Shaping a minibinder against a DUF5615 domain-containing protein

The target is a DUF5615 domain-containing protein from Acidimicrobiia.

Target sequence: MRWLLDEMLPPATAAELRNLGHDATTVVETGLGGSDDAAVYEAAREHGRVIVTEDFADYAALAAHSQAADEQPATIVFVRKQCHPRGSALGPALARQLHTWAVDNAVPYPGVHWP

Starting binder: SLFMAILNLVLARIDSPEHERKLKRIAAKYMRKHARLKKKKGKLTDDDLDDIHEEMYHQMSAVLRDYRAKAAQ

The predicted pose of the binder on its target:
């Protein structure tokens, strides 16, 4: 799956997703570090990437706006760090959750998801 | 409101009046829960809001799973 990981997520998550065979990149690696959520959202829509973020409100609102404008929303997967081990185990744990979700959802609907 | 944004995104995934009715009831339930908790506490933390929205989507996900299971029959 082609992923775009929010900059608040561990870099190890993207690295482990790549090890699992995904095309994963981070907001920082695409040169969008520090950009607003709308810019990140549009980049994901344009390049067909699934966004991974902890920011429910901003990304759900962007997706709903696209749908209201008769545009296909980006696909967004929401994660919560509190559901995972702390420290250096966090990155790999998130990657496994996302990998398992992607195996079960090879062609996910546009819009919002919780794995 | 974010509750309505989530509802509309989820409604776009189904074509079933029965499941639409269930999803709308869930959204209304959590909007009322949000209003009561805000009135009681005055100000909600980001974690409080995330808990309410995640719980709502979990309930909606059960309706979506039932819809997909019936569509596969």
């Amino acid at each position: 799956m082609r992923w775009l990981l929010d900059e608040m997520l561990p870099p190890a998550t993207a690295a482990e997703l790549r090890n699992l065979g995904h095309d994963a990149t981070t907001v920082v690696e695409t040169g969008l570090g520090g950009s607003d959520d709308a810019a990140v959202y549009e980049a994901a829509r344009e390049h067909g990437r699934v966004i991974v973020t902890e920011d429910f409100a901003d990304y759900a609102a962007l997706a709903a706006h696209s749908q209201a404008a008769d545009e296909q929303p980006a696909t967004i997967v929401f994660v919560r760090k509190q559901c995972h081990p702390r420290g250096s185990a966090l990155g790999p744990a998130l990657a496994r959750q996302l990998h398992t979700w992607a195996v079960d959802n090879a062609v996910p609907y546009p819009g919002v998801h919780w794995p | 409101s974010l509750f309505m944004a989530i509802l509309n995104l989820v409604l776009a995934r189904i074509d079933s009046p029965e499941h639409e009715r269930k999803l709308k009831r869930i959204a209304a339930k959590y909007m009322r829960k949000h209003a009561r908790l805000k009135k009681k506490k005055g100000k909600l933390t980001d974690d409080d809001l995330d808990d309410i929205h995640e719980e709502m989507y979990h309930q909606m996900s059960a309706v979506l799973r039932d819809y997909r299971a019936k569509a596969a029959q």

None of these binders has been made or assayed, so every structure and binding effect here is a prediction.

The first variant carries Asn8→Tyr + Asp51→Leu, in the binder's first and third helices. The starting design serves as the template, the best design so far, and has no reliable placement on the target, so neither old residue has contacts to report. Predicted binding is weaker. The variant cannot be placed reliably either, which leaves the decline unexplained, and both mutations are dropped.

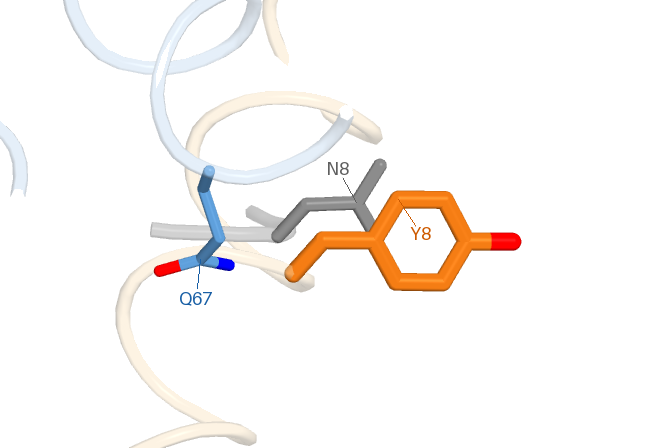
Asn8→Tyr near target Gln67, with the old side chain in gray, the new one in orange and the target in blue. Throughout, dashed lines are the polar contacts of just the one model drawn; the text counts only contacts that most of the models share.

Leu9→Ser trades a hydrophobic side chain in the first helix, with no known partner, for a small polar one. Predicted affinity falls. The binding mode is still uncertain and offers no reason, and the template keeps Leu9.

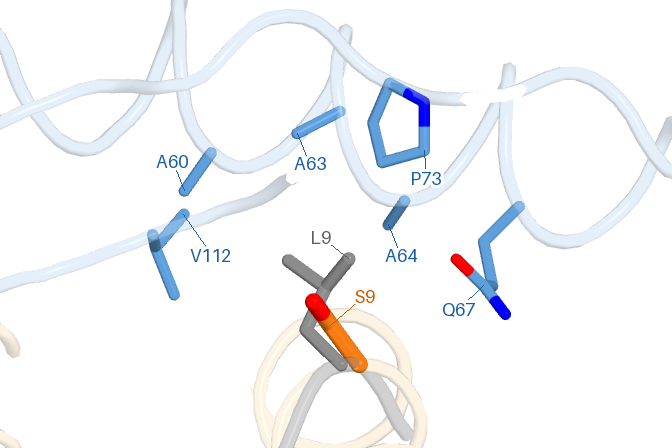
Leu9→Ser with target residues including Ala63, Ala64, Gln67 and Val112.

Asp51→Trp puts a large aromatic ring in place of a third-helix carboxylate whose contacts are unknown. The result is weaker predicted binding, again without a dependable pose to interpret. Asp51 stays.

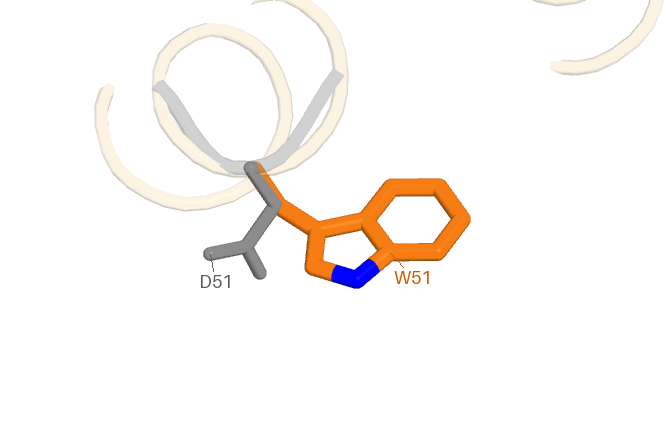
Asp51→Trp, with the earlier binder overlaid on the variant's pose and no target residue close enough to draw.

Tyr57→Trp + Arg65→Lys alters two third-helix residues with no assigned partners, keeping one aromatic and the other positive. Predicted affinity is about the same. Both swaps are conservative, but with the binder's position unresolved they say little about what either site needs. The template is unchanged.

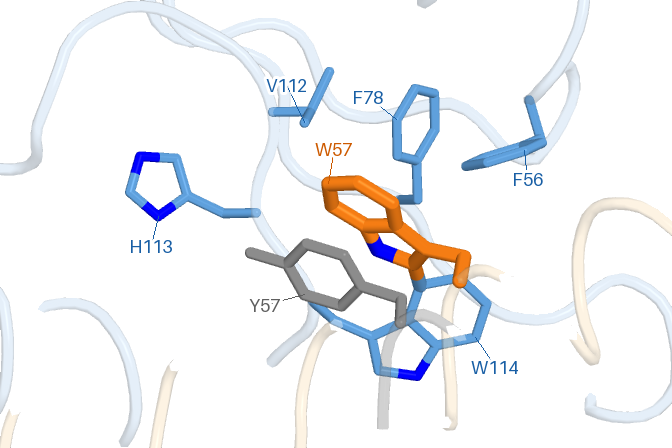
Tyr57→Trp with target Phe56, Phe78, Val112, His113 and Trp114.

Back in the first helix, where contacts are equally undefined, Ala5→Tyr + Leu9→Ile enlarges one side chain and shifts the branch point of another. Predicted binding weakens. No trustworthy interface emerges to show which mutation is responsible, and neither is kept.

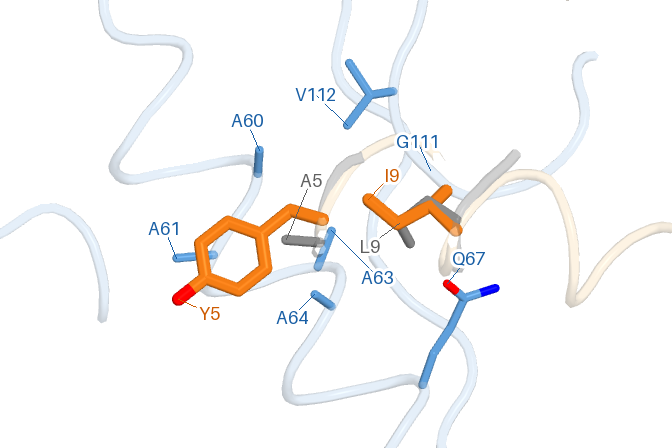
Ala5→Tyr + Leu9→Ile with target residues including Ala60, Ala64, Gln67 and Val112.

Leu9→Ser + Arg13→Gln changes two residues about one turn apart on the first helix, neither with established contacts. Predicted affinity rises sharply, and the binder now takes a well-defined position. Its Ser9 hydrogen-bonds to target Gln67, and both Ser9 and Gln13 rest against target Tyr109.

Serine alone was unfavorable, so the gain depends on Arg13→Gln, although these variants cannot show whether glutamine would suffice by itself. A shorter, neutral side chain at position 13 may let the helix settle against the target loop that holds Tyr109. This variant becomes the template, and it shows that a mutation's effect can depend on its neighbors.

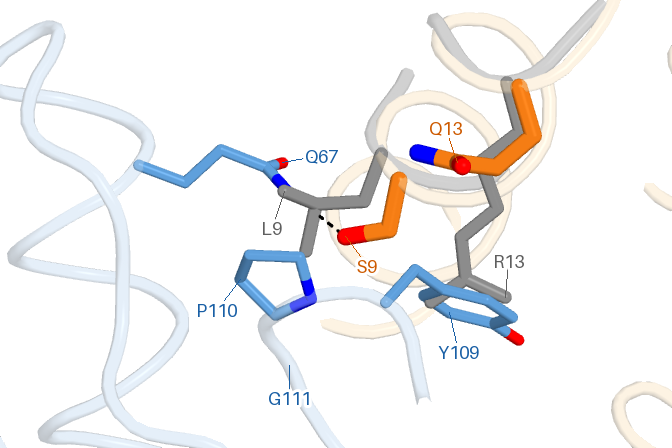
Leu9→Ser + Arg13→Gln with target Gln67, Tyr109, Pro110 and Gly111, the earlier binder overlaid on the variant's pose.

Glu54→Lys reverses a charge in the third helix, where the glutamate forms a salt bridge with target Arg80 and lies against target Trp114. Predicted binding is far weaker, and the pose becomes uncertain. The likely cause is that lysine turns an attraction to Arg80 into a repulsion. Glu54 is retained.

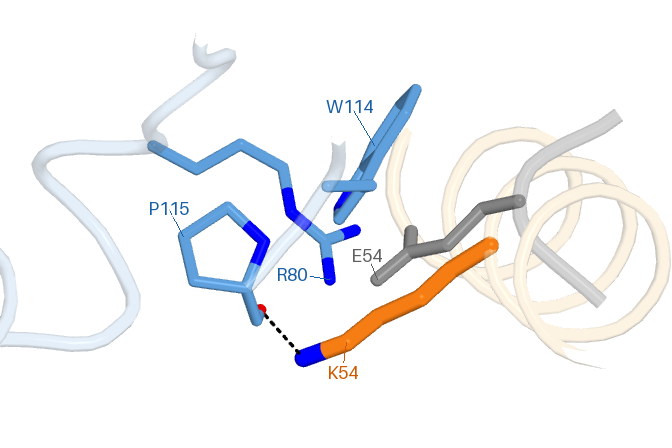
Glu54→Lys with target Arg80, Trp114 and Pro115.

Next comes Ala5→Leu + Ser9→Tyr. In the template, Ala5 touches target Ala64 and makes a backbone hydrogen bond to target Gln67, while Ser9 bonds to the same glutamine and contacts target Tyr109. Predicted affinity falls steeply, and the binder loses its clear placement. Either larger side chain could crowd the interface, and this variant alone cannot separate them. The template stands.

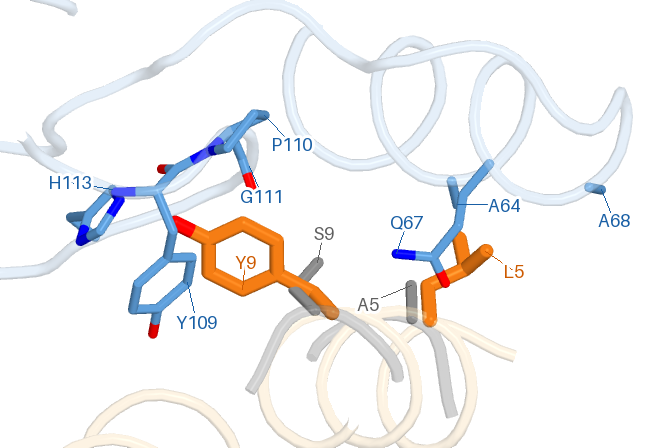
Ala5→Leu + Ser9→Tyr overlaid on the template's pose, with target residues including Ala64, Gln67 and Tyr109.

His58→Asn replaces a third-helix ring that leans on target Trp114 with a small amide. Much weaker predicted binding follows, with no reliable pose. Asparagine can mimic some of histidine's hydrogen bonding, but it probably lacks the reach and flat surface to cover the tryptophan. His58 remains.

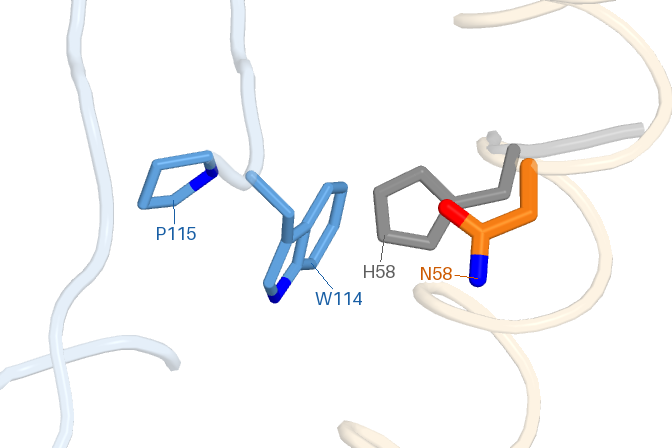
His58→Asn overlaid on the template's pose, with target Trp114 and Pro115.

Ala5→Leu now appears alone, at the alanine that contacts target Ala64 and Gln67. Predicted binding is stronger. Leu5 preserves the backbone hydrogen bond to Gln67 and nestles among target Ala63, Ala64, Gln67 and Val112, apparently filling a largely nonpolar patch that a methyl group cannot span. It joins the template. The result also points to Ser9→Tyr as the harmful part of the earlier pair, at least alongside leucine.

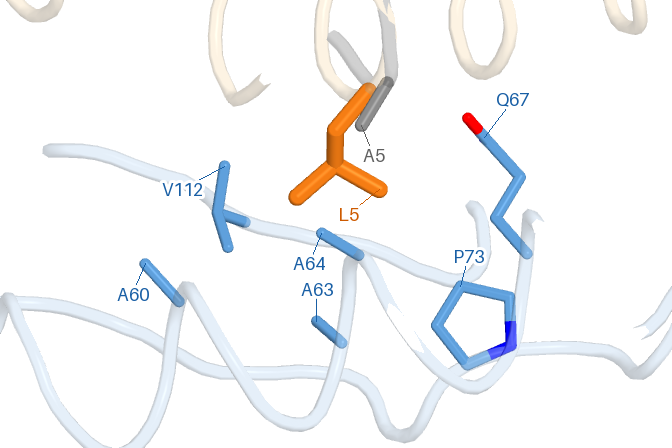
Ala5→Leu with target residues including Ala63, Ala64, Gln67 and Val112.

Leu5→Glu places a carboxylate where leucine meets those two target alanines, the glutamine and the valine. There is a large fall in predicted affinity, and the binding mode is no longer clear. Burying a charge among mostly nonpolar groups is costly, which fits the inference that leucine helps through hydrophobic contact as well as size. The template keeps Leu5.

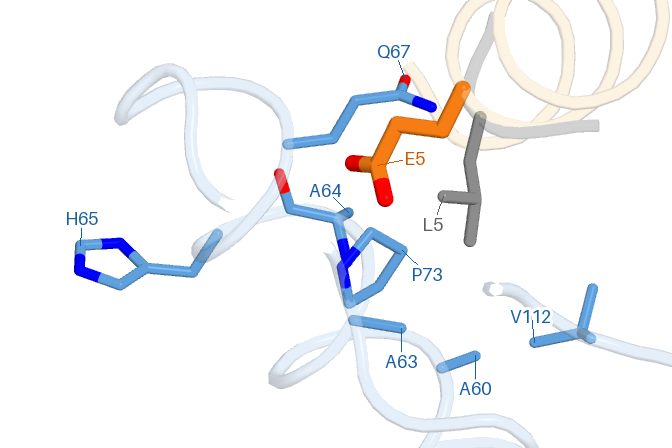
Leu5→Glu overlaid on the template's pose, with target residues including Ala63, Ala64, Gln67 and Val112.

In Asn8→Ala + Leu64→Met, the first-helix asparagine only grazes target Gln67, whereas the third-helix leucine sits against target Tyr109. Predicted binding comes out far weaker. Ala8 remains marginal, Met64 has no persistent target contact, and binder Ser9 loses its hydrogen bond to Gln67. New contacts from binder Leu2 to target Val112 and from binder Asp50 to target Trp114 do not compensate. Flexible methionine may hold Tyr109 less well than branched leucine, but neither mutation is isolated. Both are discarded.

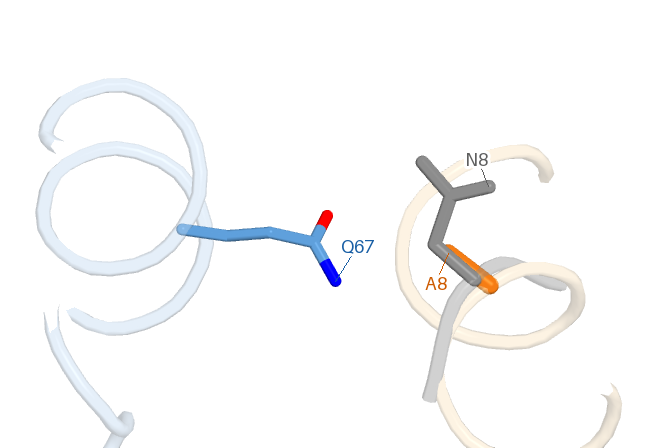
Asn8→Ala with target Gln67.

Gln13→Leu + His53→Ile makes two polar residues aliphatic: Gln13, which contacts target Tyr109, and His53 in the third helix, which contacts target Trp114. Predicted affinity falls a long way, leaving no dependable pose. Losing the histidine ring beside tryptophan could matter, as could losing the glutamine amide. Added hydrophobicity is evidently no guarantee of a better fit beside aromatic residues, and the template is unchanged.

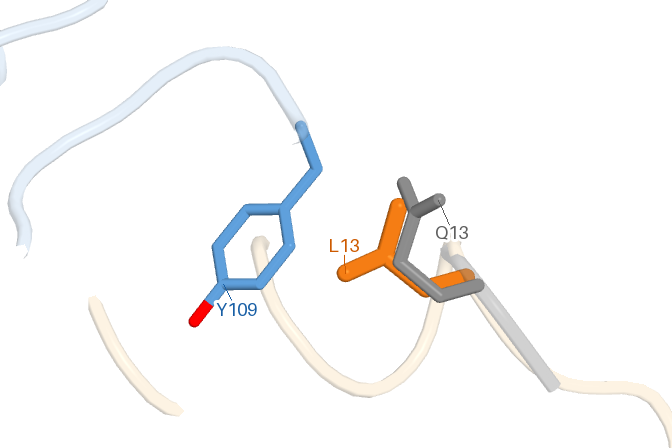
Gln13→Leu overlaid on the template's pose, with target Tyr109.

Asp50→Gly + Tyr57→Arg acts on the third helix. Asp50 touches target Phe56, while Tyr57 hydrogen-bonds to target His113 and lies against both that residue and target Trp114. Predicted binding is much weaker, and the binder cannot be placed with confidence. Glycine tends to destabilize helices, and arginine brings a charge where an aromatic ring sat, so either or both may be responsible. Neither is carried forward.

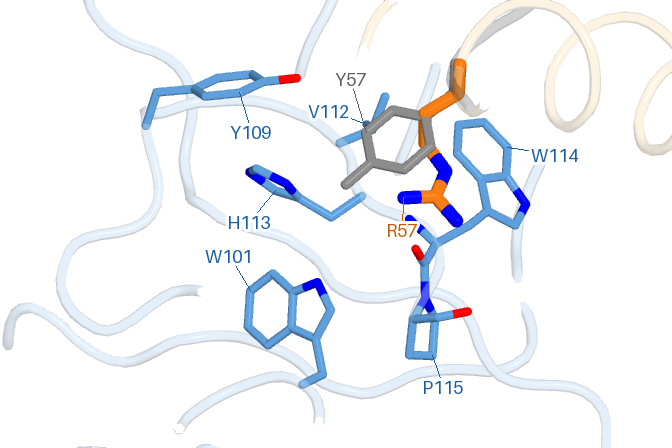
Tyr57→Arg overlaid on the template's pose, with target residues including Tyr109, His113 and Trp114.

Asp50→Phe swaps that same aspartate, beside target Phe56, for an aromatic ring. Predicted affinity rises. Phe50 reaches target Phe56, Phe78, Arg80 and Trp114, and binder Asp47 gains a salt bridge to Arg80. A large nonpolar ring probably suits this aromatic cluster better than a short carboxylate does.

Elsewhere, binder Leu5 loses contact with target Ala64, and binder Ser9 loses its hydrogen bond to target Gln67. That bond therefore seems dispensable here, a reason not to blame its loss alone for the Asn8→Ala + Leu64→Met result. Phe50 enters the template.

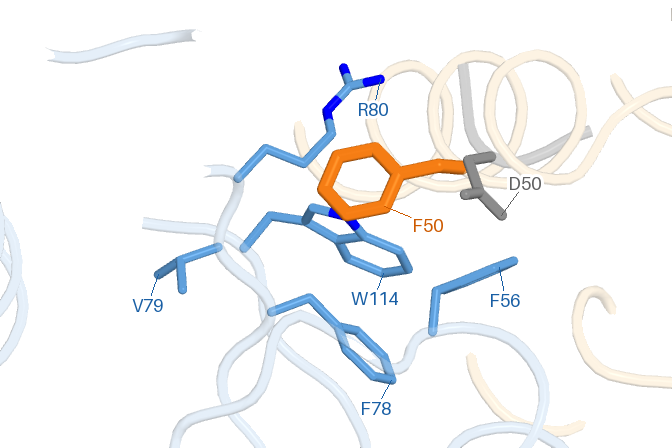
Asp50→Phe with target Phe56, Phe78, Val79, Arg80 and Trp114.

Asn8→Gln + Tyr57→Phe lengthens the residue that brushes target Gln67 and removes the hydroxyl from the tyrosine that bonds to target His113 and contacts target Trp114. Predicted binding is weaker. Gln8 still makes little contact, and Phe57 keeps the packing against His113 and Trp114 but lacks the hydrogen bond. Binder Leu64 also parts from target Tyr109, although binder Asp47 adds a backbone hydrogen bond to target Arg80. The missing hydroxyl is a plausible cause, but an effect from position 8 cannot be excluded. The template retains Asn8 and Tyr57.

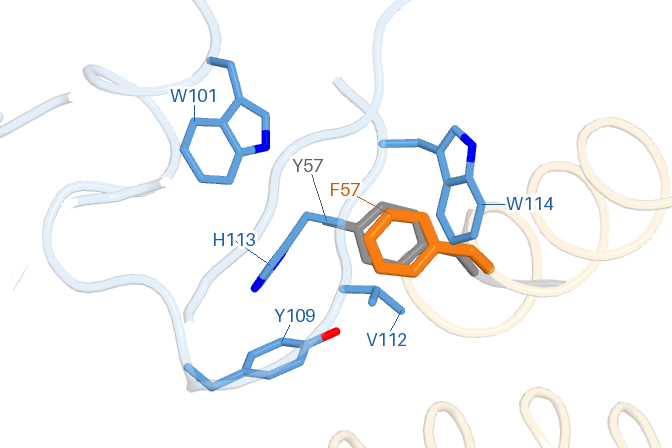
Tyr57→Phe with target Trp101, Tyr109, Val112, His113 and Trp114.

The best design overall carries Ala5→Leu + Leu9→Ser + Arg13→Gln + Asp50→Phe. Its predicted binding is far stronger than that of the starting binder, and its interface is modelled with confidence.

Final binder: SLFMLILNSVLAQIDSPEHERKLKRIAAKYMRKHARLKKKKGKLTDDDLFDIHEEMYHQMSAVLRDYRAKAAQ

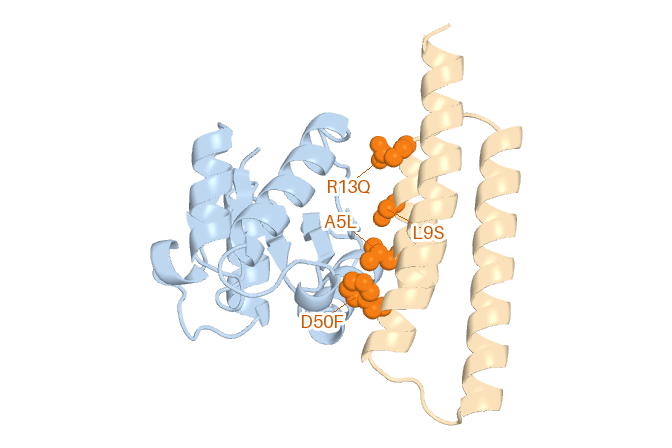
The final complex, with the target in pale blue, the binder in pale orange and the side chains that differ from the start as orange spheres.

Against this target, the predictions favor a binder that uses two helices to cover nonpolar and aromatic surfaces. On the first helix, position 5 does best with leucine against target Ala63, Gln67 and Val112. Small Ser9 and neutral Gln13 are favored as a pair beside target Tyr109. Binder Leu2, Ile6 and Val10 add hydrophobic contacts, though no variant probes them.

On the third helix, the predictions favor rings around target Trp114: Phe50, which also reaches target Phe56 and Phe78, together with His53, Tyr57 and His58. They also favor acidic side chains facing target Arg80, with Glu54 the best supported and Asp47 and Asp51 forming further salt bridges. The case for His53, for the Tyr57 hydroxyl toward target His113 and for Leu64 against target Tyr109 is less certain, because it rests on paired mutations.

The changes to avoid, by these predictions, are a negative charge at binder position 5, a positive charge at 54, a small amide in place of the ring at 58 and, probably, a bulky aromatic side chain at 9.